# Fitting a nanobody to an RCK domain

A phenylalanine projects from a strand at the center of this site, flanked by short helices and glycine-containing loops. It belongs to the target, the RCK C-terminal domain of the uncharacterized transporter bll3471 from Bradyrhizobium diazoefficiens.

Target sequence: LKAIPGNVLDVLVDNRNLHGRSIRDVADRIGGDARGVFLRALTRHGREAPLSADTRVYVGDVMTLVGSTRNIERAAKQVGQ

Starting nanobody: EVQLVESGGGLVQPGGSLRLSCAASGFTFSSYTMSWVRQAPGKGLEWIGRIDTGGSTYYNPSLKSLVTISRDNSKNTLYLQMNSLRAEDTATYYCARDLPGINSPDLHVFDYWGQGTTVTVSS

Predicted structure:
């Protein structure tokens, strides 16, 4: 990986409450649990999906998160594994 | 290939000012919102602010009085002006290509990050 601040962790989306929701809606639902965490990529079927606020998230997607390990783990509890 | 390269970091005295630059290449710079983020030693990432394609700026409320973000689309360059610097502003400063339309104050979406430039505020 090129120099990226903090840690980079891939988190599998397995929270059914996020299925079919836009990234905008996911951000609102995670709320303060996302503090200090930045989404870098969404991967579906082994390929990066185009990112926009209206991109839908589905169970089985992988979210690549950037931040401290502690902050990522907190955010990941709202996403899955 | 998208590249973001920060420069302008260094040692500055408390109370001083510093202007950081972020040179962008590999994409149509004028079509993207851009953000600044910093990380102080031993701390998590802290979003500083963003500037949209129309030049409107949005800042972290805790930093609003200390920073000004601007851009020069003719030079593909993003700027961060910092004034009245304090020791707590010592950090590595990163620019990032931002994904607009997300209104959460906590989650930000950046697909490309620069390598960072280090600012040390020390007497």
């Amino acid at each position: 990986l090129k120099a990226i601040p903090g840690n980079v962790l891939d988190v599998l989306v397995d929270n059914r409450n996020l299925h079919g929701r836009s990234i905008r809606d996911v951000a609102d639902r995670i709320g303060g649990d996302a503090r200090g965490v930045f989404l870098r990529a969404l991967t579906r079927h082994g390929r990066e999906a185009p990112l926009s606020a209206d991109t839908r998230v589905y169970v089985g997607d992988v979210m690549t998160l950037v931040g401290s390990t502690r902050n990522i783990e907190r955010a990941a509890k709202q996403v899955g594994q | 290939e998208v590249q973001l390269v920060e420069s302008g970091g260094g040692l500055v005295q408390p109370g001083g000012s510093l202007r950081l630059s972020c040179a962008a290449s590999g994409f149509t710079f004028s079509s993207y919102t851009m953000s600044w983020v910093r990380q102080a030693p031993g701390k998590g990432l802290e979003w500083i602010g963003r500037i949209d394609t129309g030049g409107s700026t949005y800042y972290n409320p805790s930093l609003k009085s200390l920073v000004t973000i601007s851009r020069d689309n003719s030079k593909n360059t993003l700027y961060l002006q910092m004034n009245s610097l304090r020791a707590e502003d010592t950090a590595t400063y990163y620019c990032a290509r931002d994904l607009p339309g997300i209104n959460s104050p906590d989650l930000h979406v950046f697909d490309y990050w620069g390598q960072g430039t280090t600012v040390t505020v020390s007497s």

Numbering runs sequentially along each chain, not by an antibody scheme. The binder's framework residues Val37, Leu45, Trp47 and Trp113 surround target Phe38, and its CDR3 loop reaches across the neighboring surface. Each candidate carries replacements in CDR3 and is compared with its parent, the best design so far. All structures and effects on binding come from computation, not experiment.

## The central strand and the glycine-rich edge

Problem: What follows from changing binder Leu99 to Thr and His108 to Phe?

Solution: The pair is predicted to weaken binding. In the parent, Leu99 touches target Leu51 and Ser52, while His108 lies against target Phe38 and shares a backbone hydrogen bond with target Leu39. The candidate cannot be placed reliably, so contacts offer no explanation.

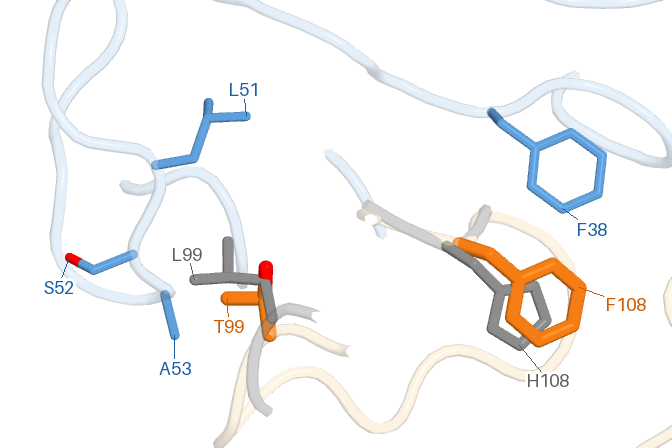
Binder Leu99 to Thr and His108 to Phe, with old side chains gray, new ones orange, and target Phe38, Leu51, Ser52 and Ala53 blue. The close-ups each come from a single predicted structure, whose polar contacts are dashed; the discussion ignores those that don't recur across predictions.

Problem: How does binder Asp106 to Tyr fare?

Solution: Predicted binding is stronger, and this candidate becomes the parent. Tyrosine keeps the contacts with target Gly31, Gly32 and Ala34 and trades a salt bridge to target Arg35 for packing against it. Glycines leave the backbone exposed, which probably suits a flat ring. Binder His108 gains a backbone hydrogen bond to target Val37, while binder Phe110 loses one to target Leu39.

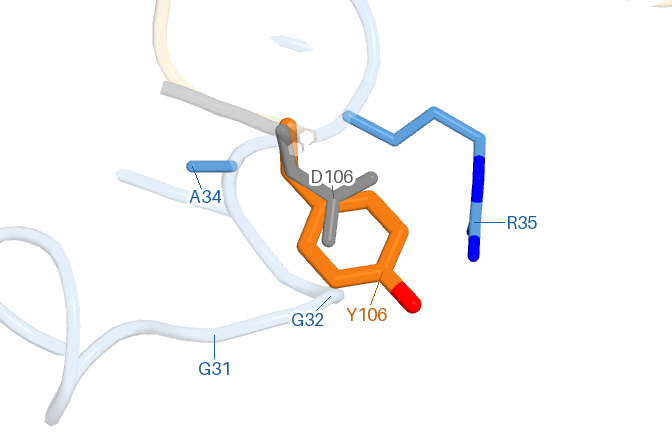
Binder Asp106 to Tyr beside target Gly31, Gly32, Ala34 and Arg35.

Problem: What does binder Tyr106 to Glu do?

Solution: It is predicted to be strongly deleterious. The salt bridge to target Arg35 returns, but contact with target Ala34 and the backbone bond to target Val37 disappear. An ion pair, often worth little near solvent, seems a poor substitute for the ring's coverage.

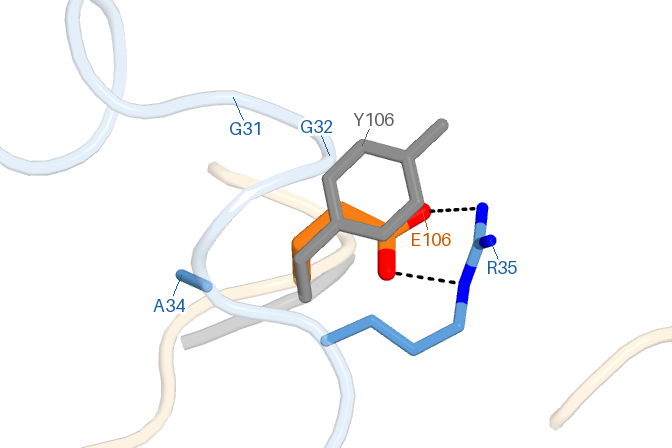
Binder Tyr106 to Glu with target Gly31, Gly32, Ala34 and Arg35.

Problem: What about the opposite charge, binder Tyr106 to Arg?

Solution: The replacement is predicted to be neutral, so tyrosine stays. Arginine packs against only Gly31 of the ring's four target partners, but hydrogen-bonds to the backbone of target Asp28 and pairs its own backbone with that of target Val37. These bonds, with new framework contacts, may offset the lost packing.

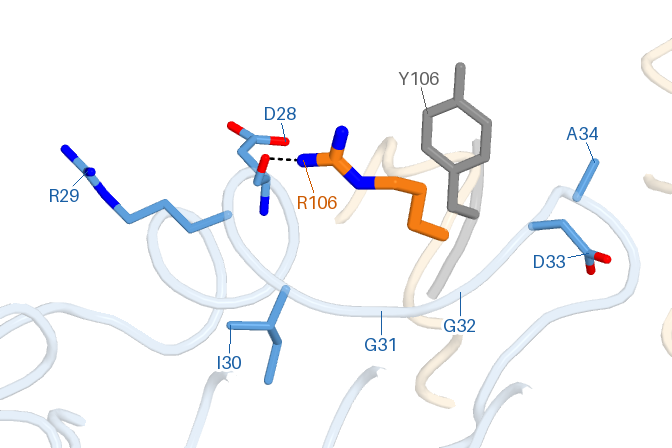
Binder Tyr106 to Arg along the target stretch from Asp28 to Ala34.

## The helix face

Problem: How does the design respond to binder Gly101 to Pro?

Solution: It is predicted to bind much more weakly. The glycine's backbone hydrogen bond to target Arg24 is lost, and proline only grazes target Ala53. Its rigid ring probably prevents the loop shape that this bond needs.

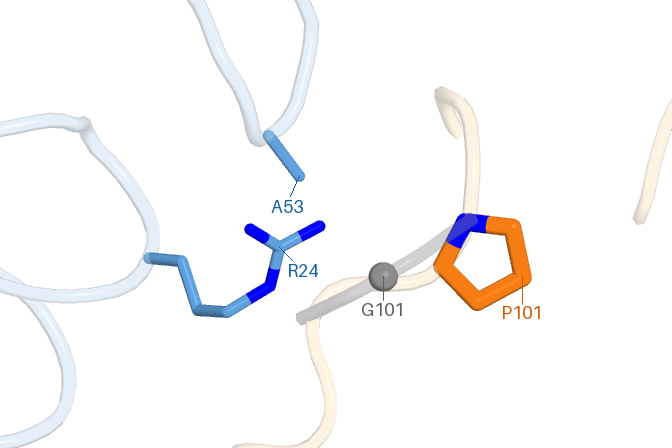
Binder Gly101 to Pro near target Arg24 and Ala53.

Problem: What comes of binder Leu107 to Val with Tyr112 to Leu?

Solution: Together they are predicted to diminish binding sharply. Leu107 reaches target Ala27, Ala34 and Val37, whereas the shorter valine reaches only Ala27. Binder position 112 has no stable target contact before or after, so lost reach at 107 is the likelier cause, though it is not tested alone.

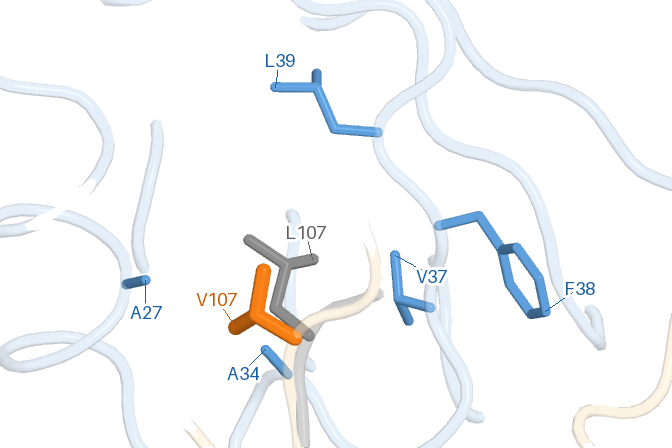
Binder Leu107 to Val facing target Ala27, Ala34 and Val37.

Problem: What is the effect of binder Ile102 to Leu with Phe110 to Met?

Solution: The combination is predicted to be beneficial, and both replacements carry forward. Leu102 keeps target Ile23 and Arg24 but leaves target Ala53, and Met110 rests on target Phe38 as the phenylalanine did. These contacts do not explain the gain or show which replacement supplies it.

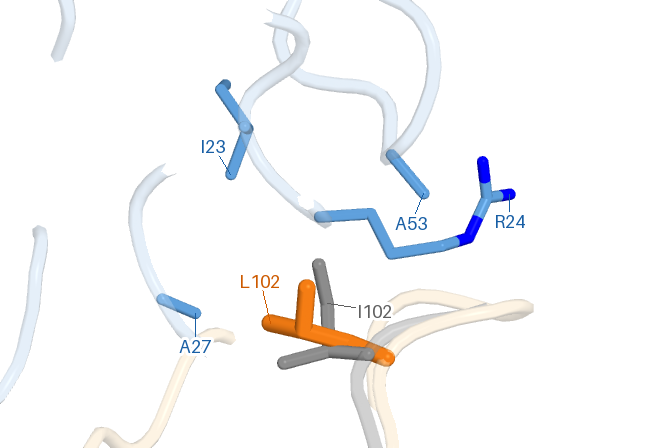
Binder Ile102 to Leu among target Ile23, Arg24, Ala27 and Ala53.

Problem: What happens with binder Ser104 to Gly?

Solution: Predicted binding is weaker. Serine only brushes target Ala27, and glycine makes no lasting contact. So small a loss suggests another cost, perhaps a more flexible loop that is harder to order against the target.

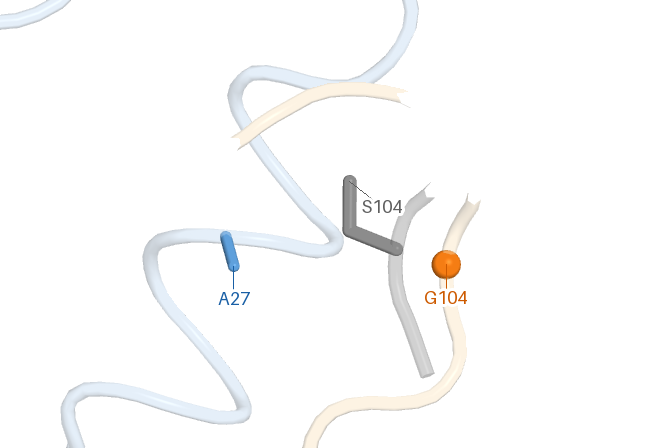
Binder Ser104 to Gly next to target Ala27.

## Between the helices and the strands

Problem: How do binder Tyr106 to His and Leu107 to Ile fare together?

Solution: They are predicted to weaken binding greatly. The smaller histidine ring covers target Gly31 and Gly32 but loses target Ala34 and Arg35, along with a backbone bond to target Gly36. Isoleucine, branched nearer the backbone than leucine, misses target Val37. Either retreat could contribute.

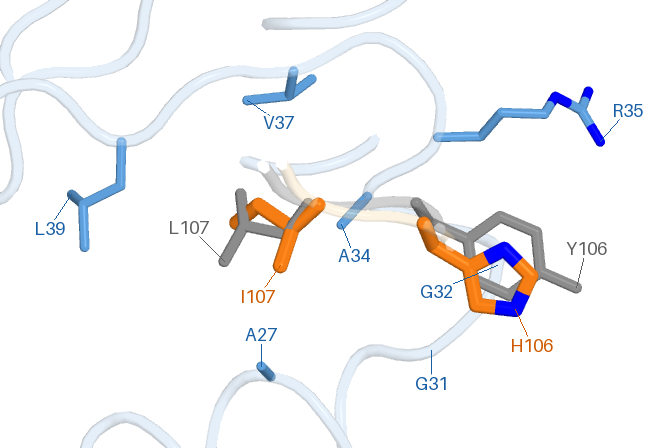
Binder Tyr106 to His and Leu107 to Ile with target Gly31, Gly32, Ala34, Arg35 and Val37.

Problem: What results from binder Gly101 to Val with Leu107 to Ile?

Solution: This candidate is predicted to bind far more weakly. Val101 keeps the backbone bond to target Arg24 and adds contact with target Ala53, but Ile107 again misses target Val37. The binder shifts, and its Leu102 leaves target Ile23. Two side chains branched close to the backbone may fit this loop poorly.

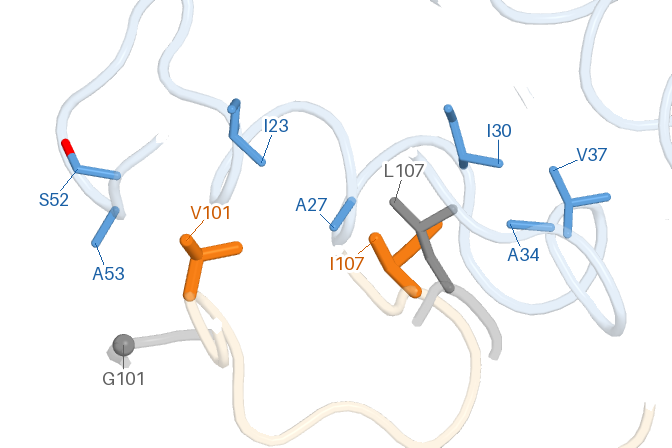
Binder Gly101 to Val and Leu107 to Ile near target Ile23, Ala27, Val37 and Ala53.

Problem: What results from binder Gly101 to Phe with Leu107 to Phe?

Solution: The pair is predicted to boost binding greatly, giving a new parent. Phe101 retains the backbone bond to target Arg24 and adds packing against target Ile23, Leu51, Ser52 and Ala53, taking over the middle two from binder Leu99 as the binder shifts. Phe107 keeps leucine's three partners and adds target Ile30, Phe38, Leu39 and Leu65. Binder Met110 also gains a backbone bond to target Leu39. The rings plausibly bury hydrophobic surface left uncovered before, though their separate shares are unknown.

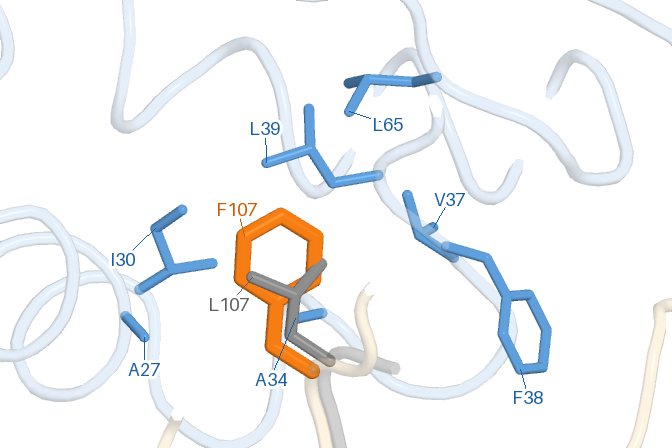
Binder Leu107 to Phe among target Ala27, Ile30, Ala34, Val37, Phe38, Leu39 and Leu65.

Problem: What do binder Leu102 to Ile and Phe107 to Ser do?

Solution: Predicted binding is much weaker. Ile102 keeps target Ile23 and Ala27 but loses target Arg24, while Ser107 merely skims target Ala27 and Ala34. A small polar side chain vacating the hydrophobic pocket that the ring occupied is probably the larger cost.

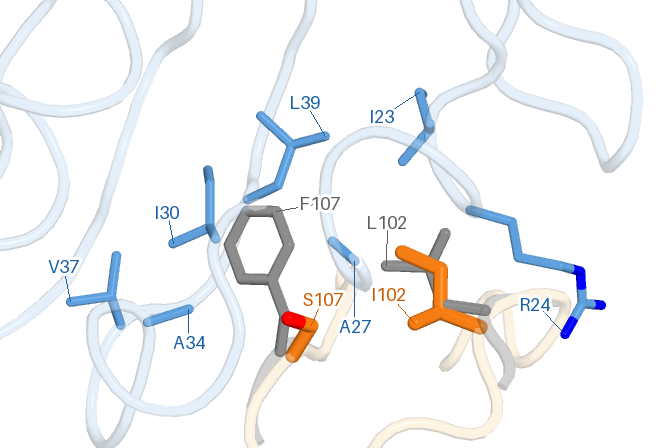
Binder Leu102 to Ile and Phe107 to Ser with target Ile23, Arg24, Ala27, Ile30 and Ala34.

## Along the strand and its neighboring loop

Problem: How does binder His108 to Ile with Met110 to Leu turn out?

Solution: It is predicted to be highly deleterious. Both positions still touch target Phe38 and bond to the backbone of target Leu39. The losses lie elsewhere: binder Phe101, Leu102 and Phe107 part from target Ile23, Ala27 and Val37, respectively. This stretch may therefore help position the rest of CDR3.

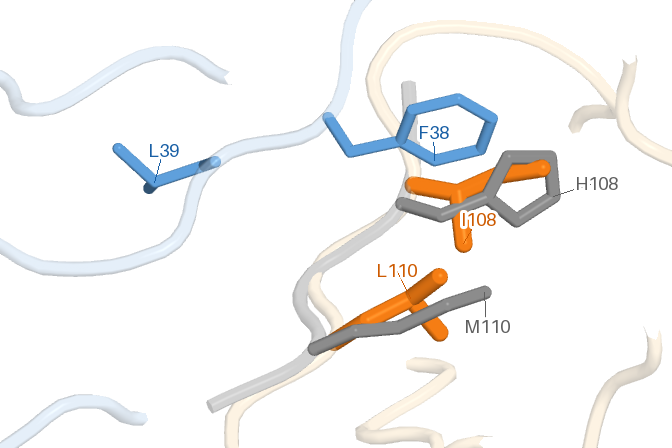
Binder His108 to Ile and Met110 to Leu against target Phe38 and Leu39.

Problem: What follows from binder Phe107 to Leu and Met110 to Phe?

Solution: These reversions are predicted to diminish binding substantially. Leu107 gives up target Ile30, Phe38, Leu39 and Leu65, Phe110 lacks the backbone bond to target Leu39, and the binder moves. Binder Phe101 is still present, so it apparently cannot sustain the parent's predicted binding by itself.

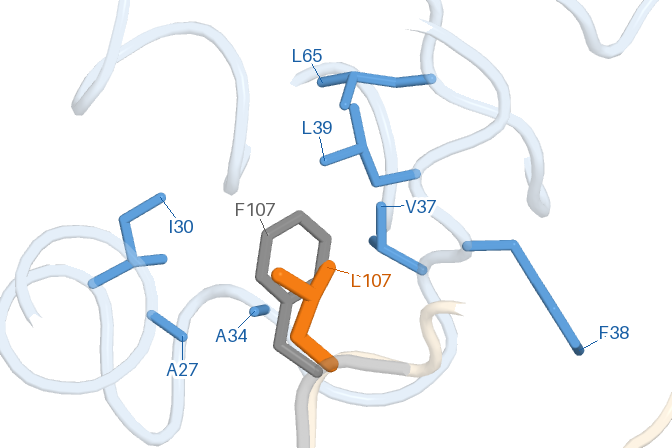
Binder Phe107 to Leu with target Ile30, Val37, Phe38, Leu39 and Leu65.

Problem: What is the effect of binder Val109 to Leu?

Solution: The candidate is predicted to bind much more weakly. Valine touches only target Leu39, while leucine extends to target Leu51 and Ser52 as well. Binder Phe101 loses target Ile23 and Leu51, suggesting that the longer side chain competes for space the ring already uses.

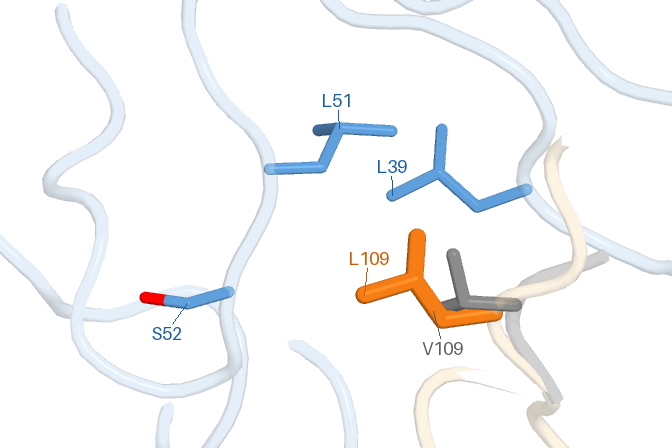
Binder Val109 to Leu beside target Leu39, Leu51 and Ser52.

Problem: How does binder Met110 to Val fare?

Solution: It is predicted to weaken binding. Contact with target Phe38 and the backbone bond to target Leu39 both persist, leaving the cause unclear. Flexible, unbranched methionine may simply mold to the target's ring better.

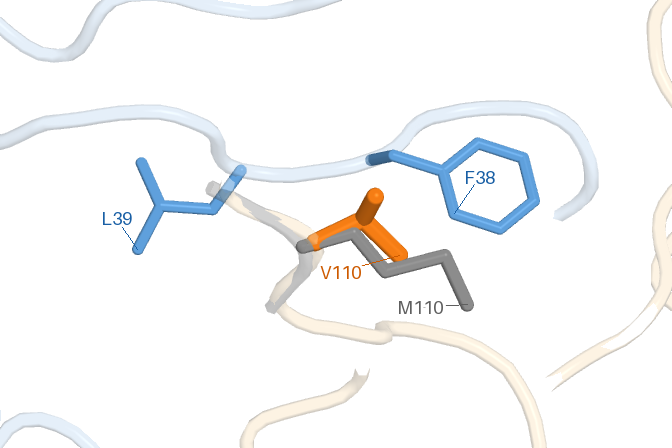
Binder Met110 to Val alongside target Phe38 and Leu39.

Problem: What happens with binder Phe101 to Met and Leu102 to Tyr?

Solution: Predicted binding is far weaker. Met101 keeps target Ile23 and Ala53 but loses target Leu51 and Ser52 and the bond to target Arg24. Tyr102 finds no steady partner where leucine lay along the helix. Binder Phe107 also loses part of its pocket, so the disturbance appears to spread through the loop.

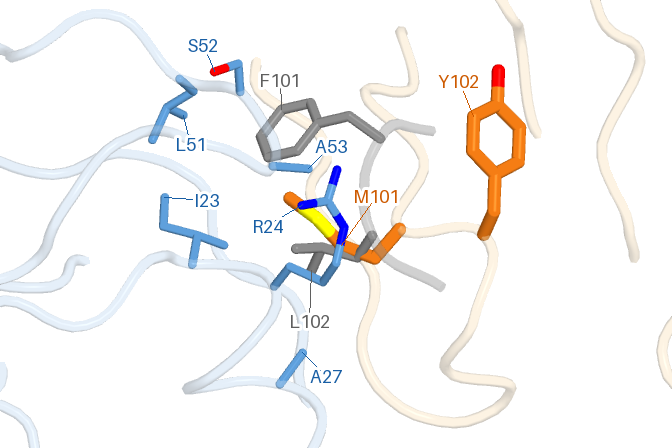
Binder Phe101 to Met and Leu102 to Tyr near target Ile23, Arg24, Leu51 and Ala53.

## The whole interface

The best design overall combines Gly101 to Phe, Ile102 to Leu, Asp106 to Tyr, Leu107 to Phe and Phe110 to Met. It is predicted to bind far more tightly than the starting nanobody, and its interface is modelled with confidence.

Final sequence: EVQLVESGGGLVQPGGSLRLSCAASGFTFSSYTMSWVRQAPGKGLEWIGRIDTGGSTYYNPSLKSLVTISRDNSKNTLYLQMNSLRAEDTATYYCARDLPFLNSPYFHVMDYWGQGTTVTVSS

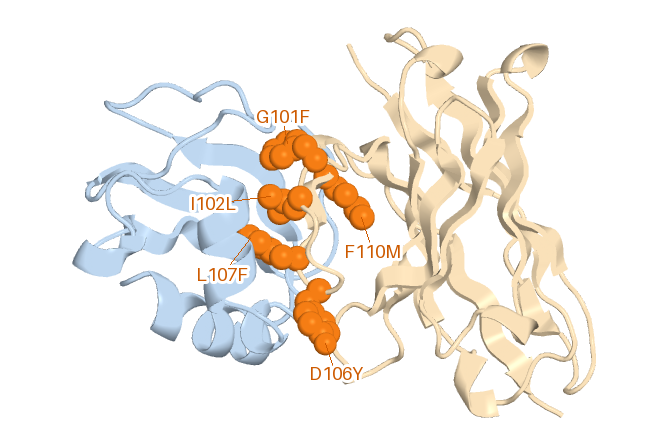
The final complex, with the target pale blue, the binder pale orange and side chains that differ from the start as orange spheres.

The predictions favor aromatic rings at three binder positions: Phe107 in the hydrophobic pocket lined by target Ile30, Val37 and Leu65, Phe101 between target Ile23 and Leu51, and Tyr106 over target Gly31 and Gly32. Arginine does about as well at 106 in an earlier parent, whereas acidic residues do worse despite pairing with target Arg35.

Around target Phe38, the favored design keeps its hydrophobic framework contacts, with binder His108 and Met110 bonded to the backbone of target Leu39. It also places Leu102 against the helix and retains a compact Val109 and Ser104.

The predictions argue against binder proline at 101, glycine at 104, leucine at 109 and valine at 110. Every candidate that puts a smaller or beta-branched side chain at 107 also fares poorly, although each carries a second replacement. An added contact is best judged by what it costs the neighboring residues of the loop.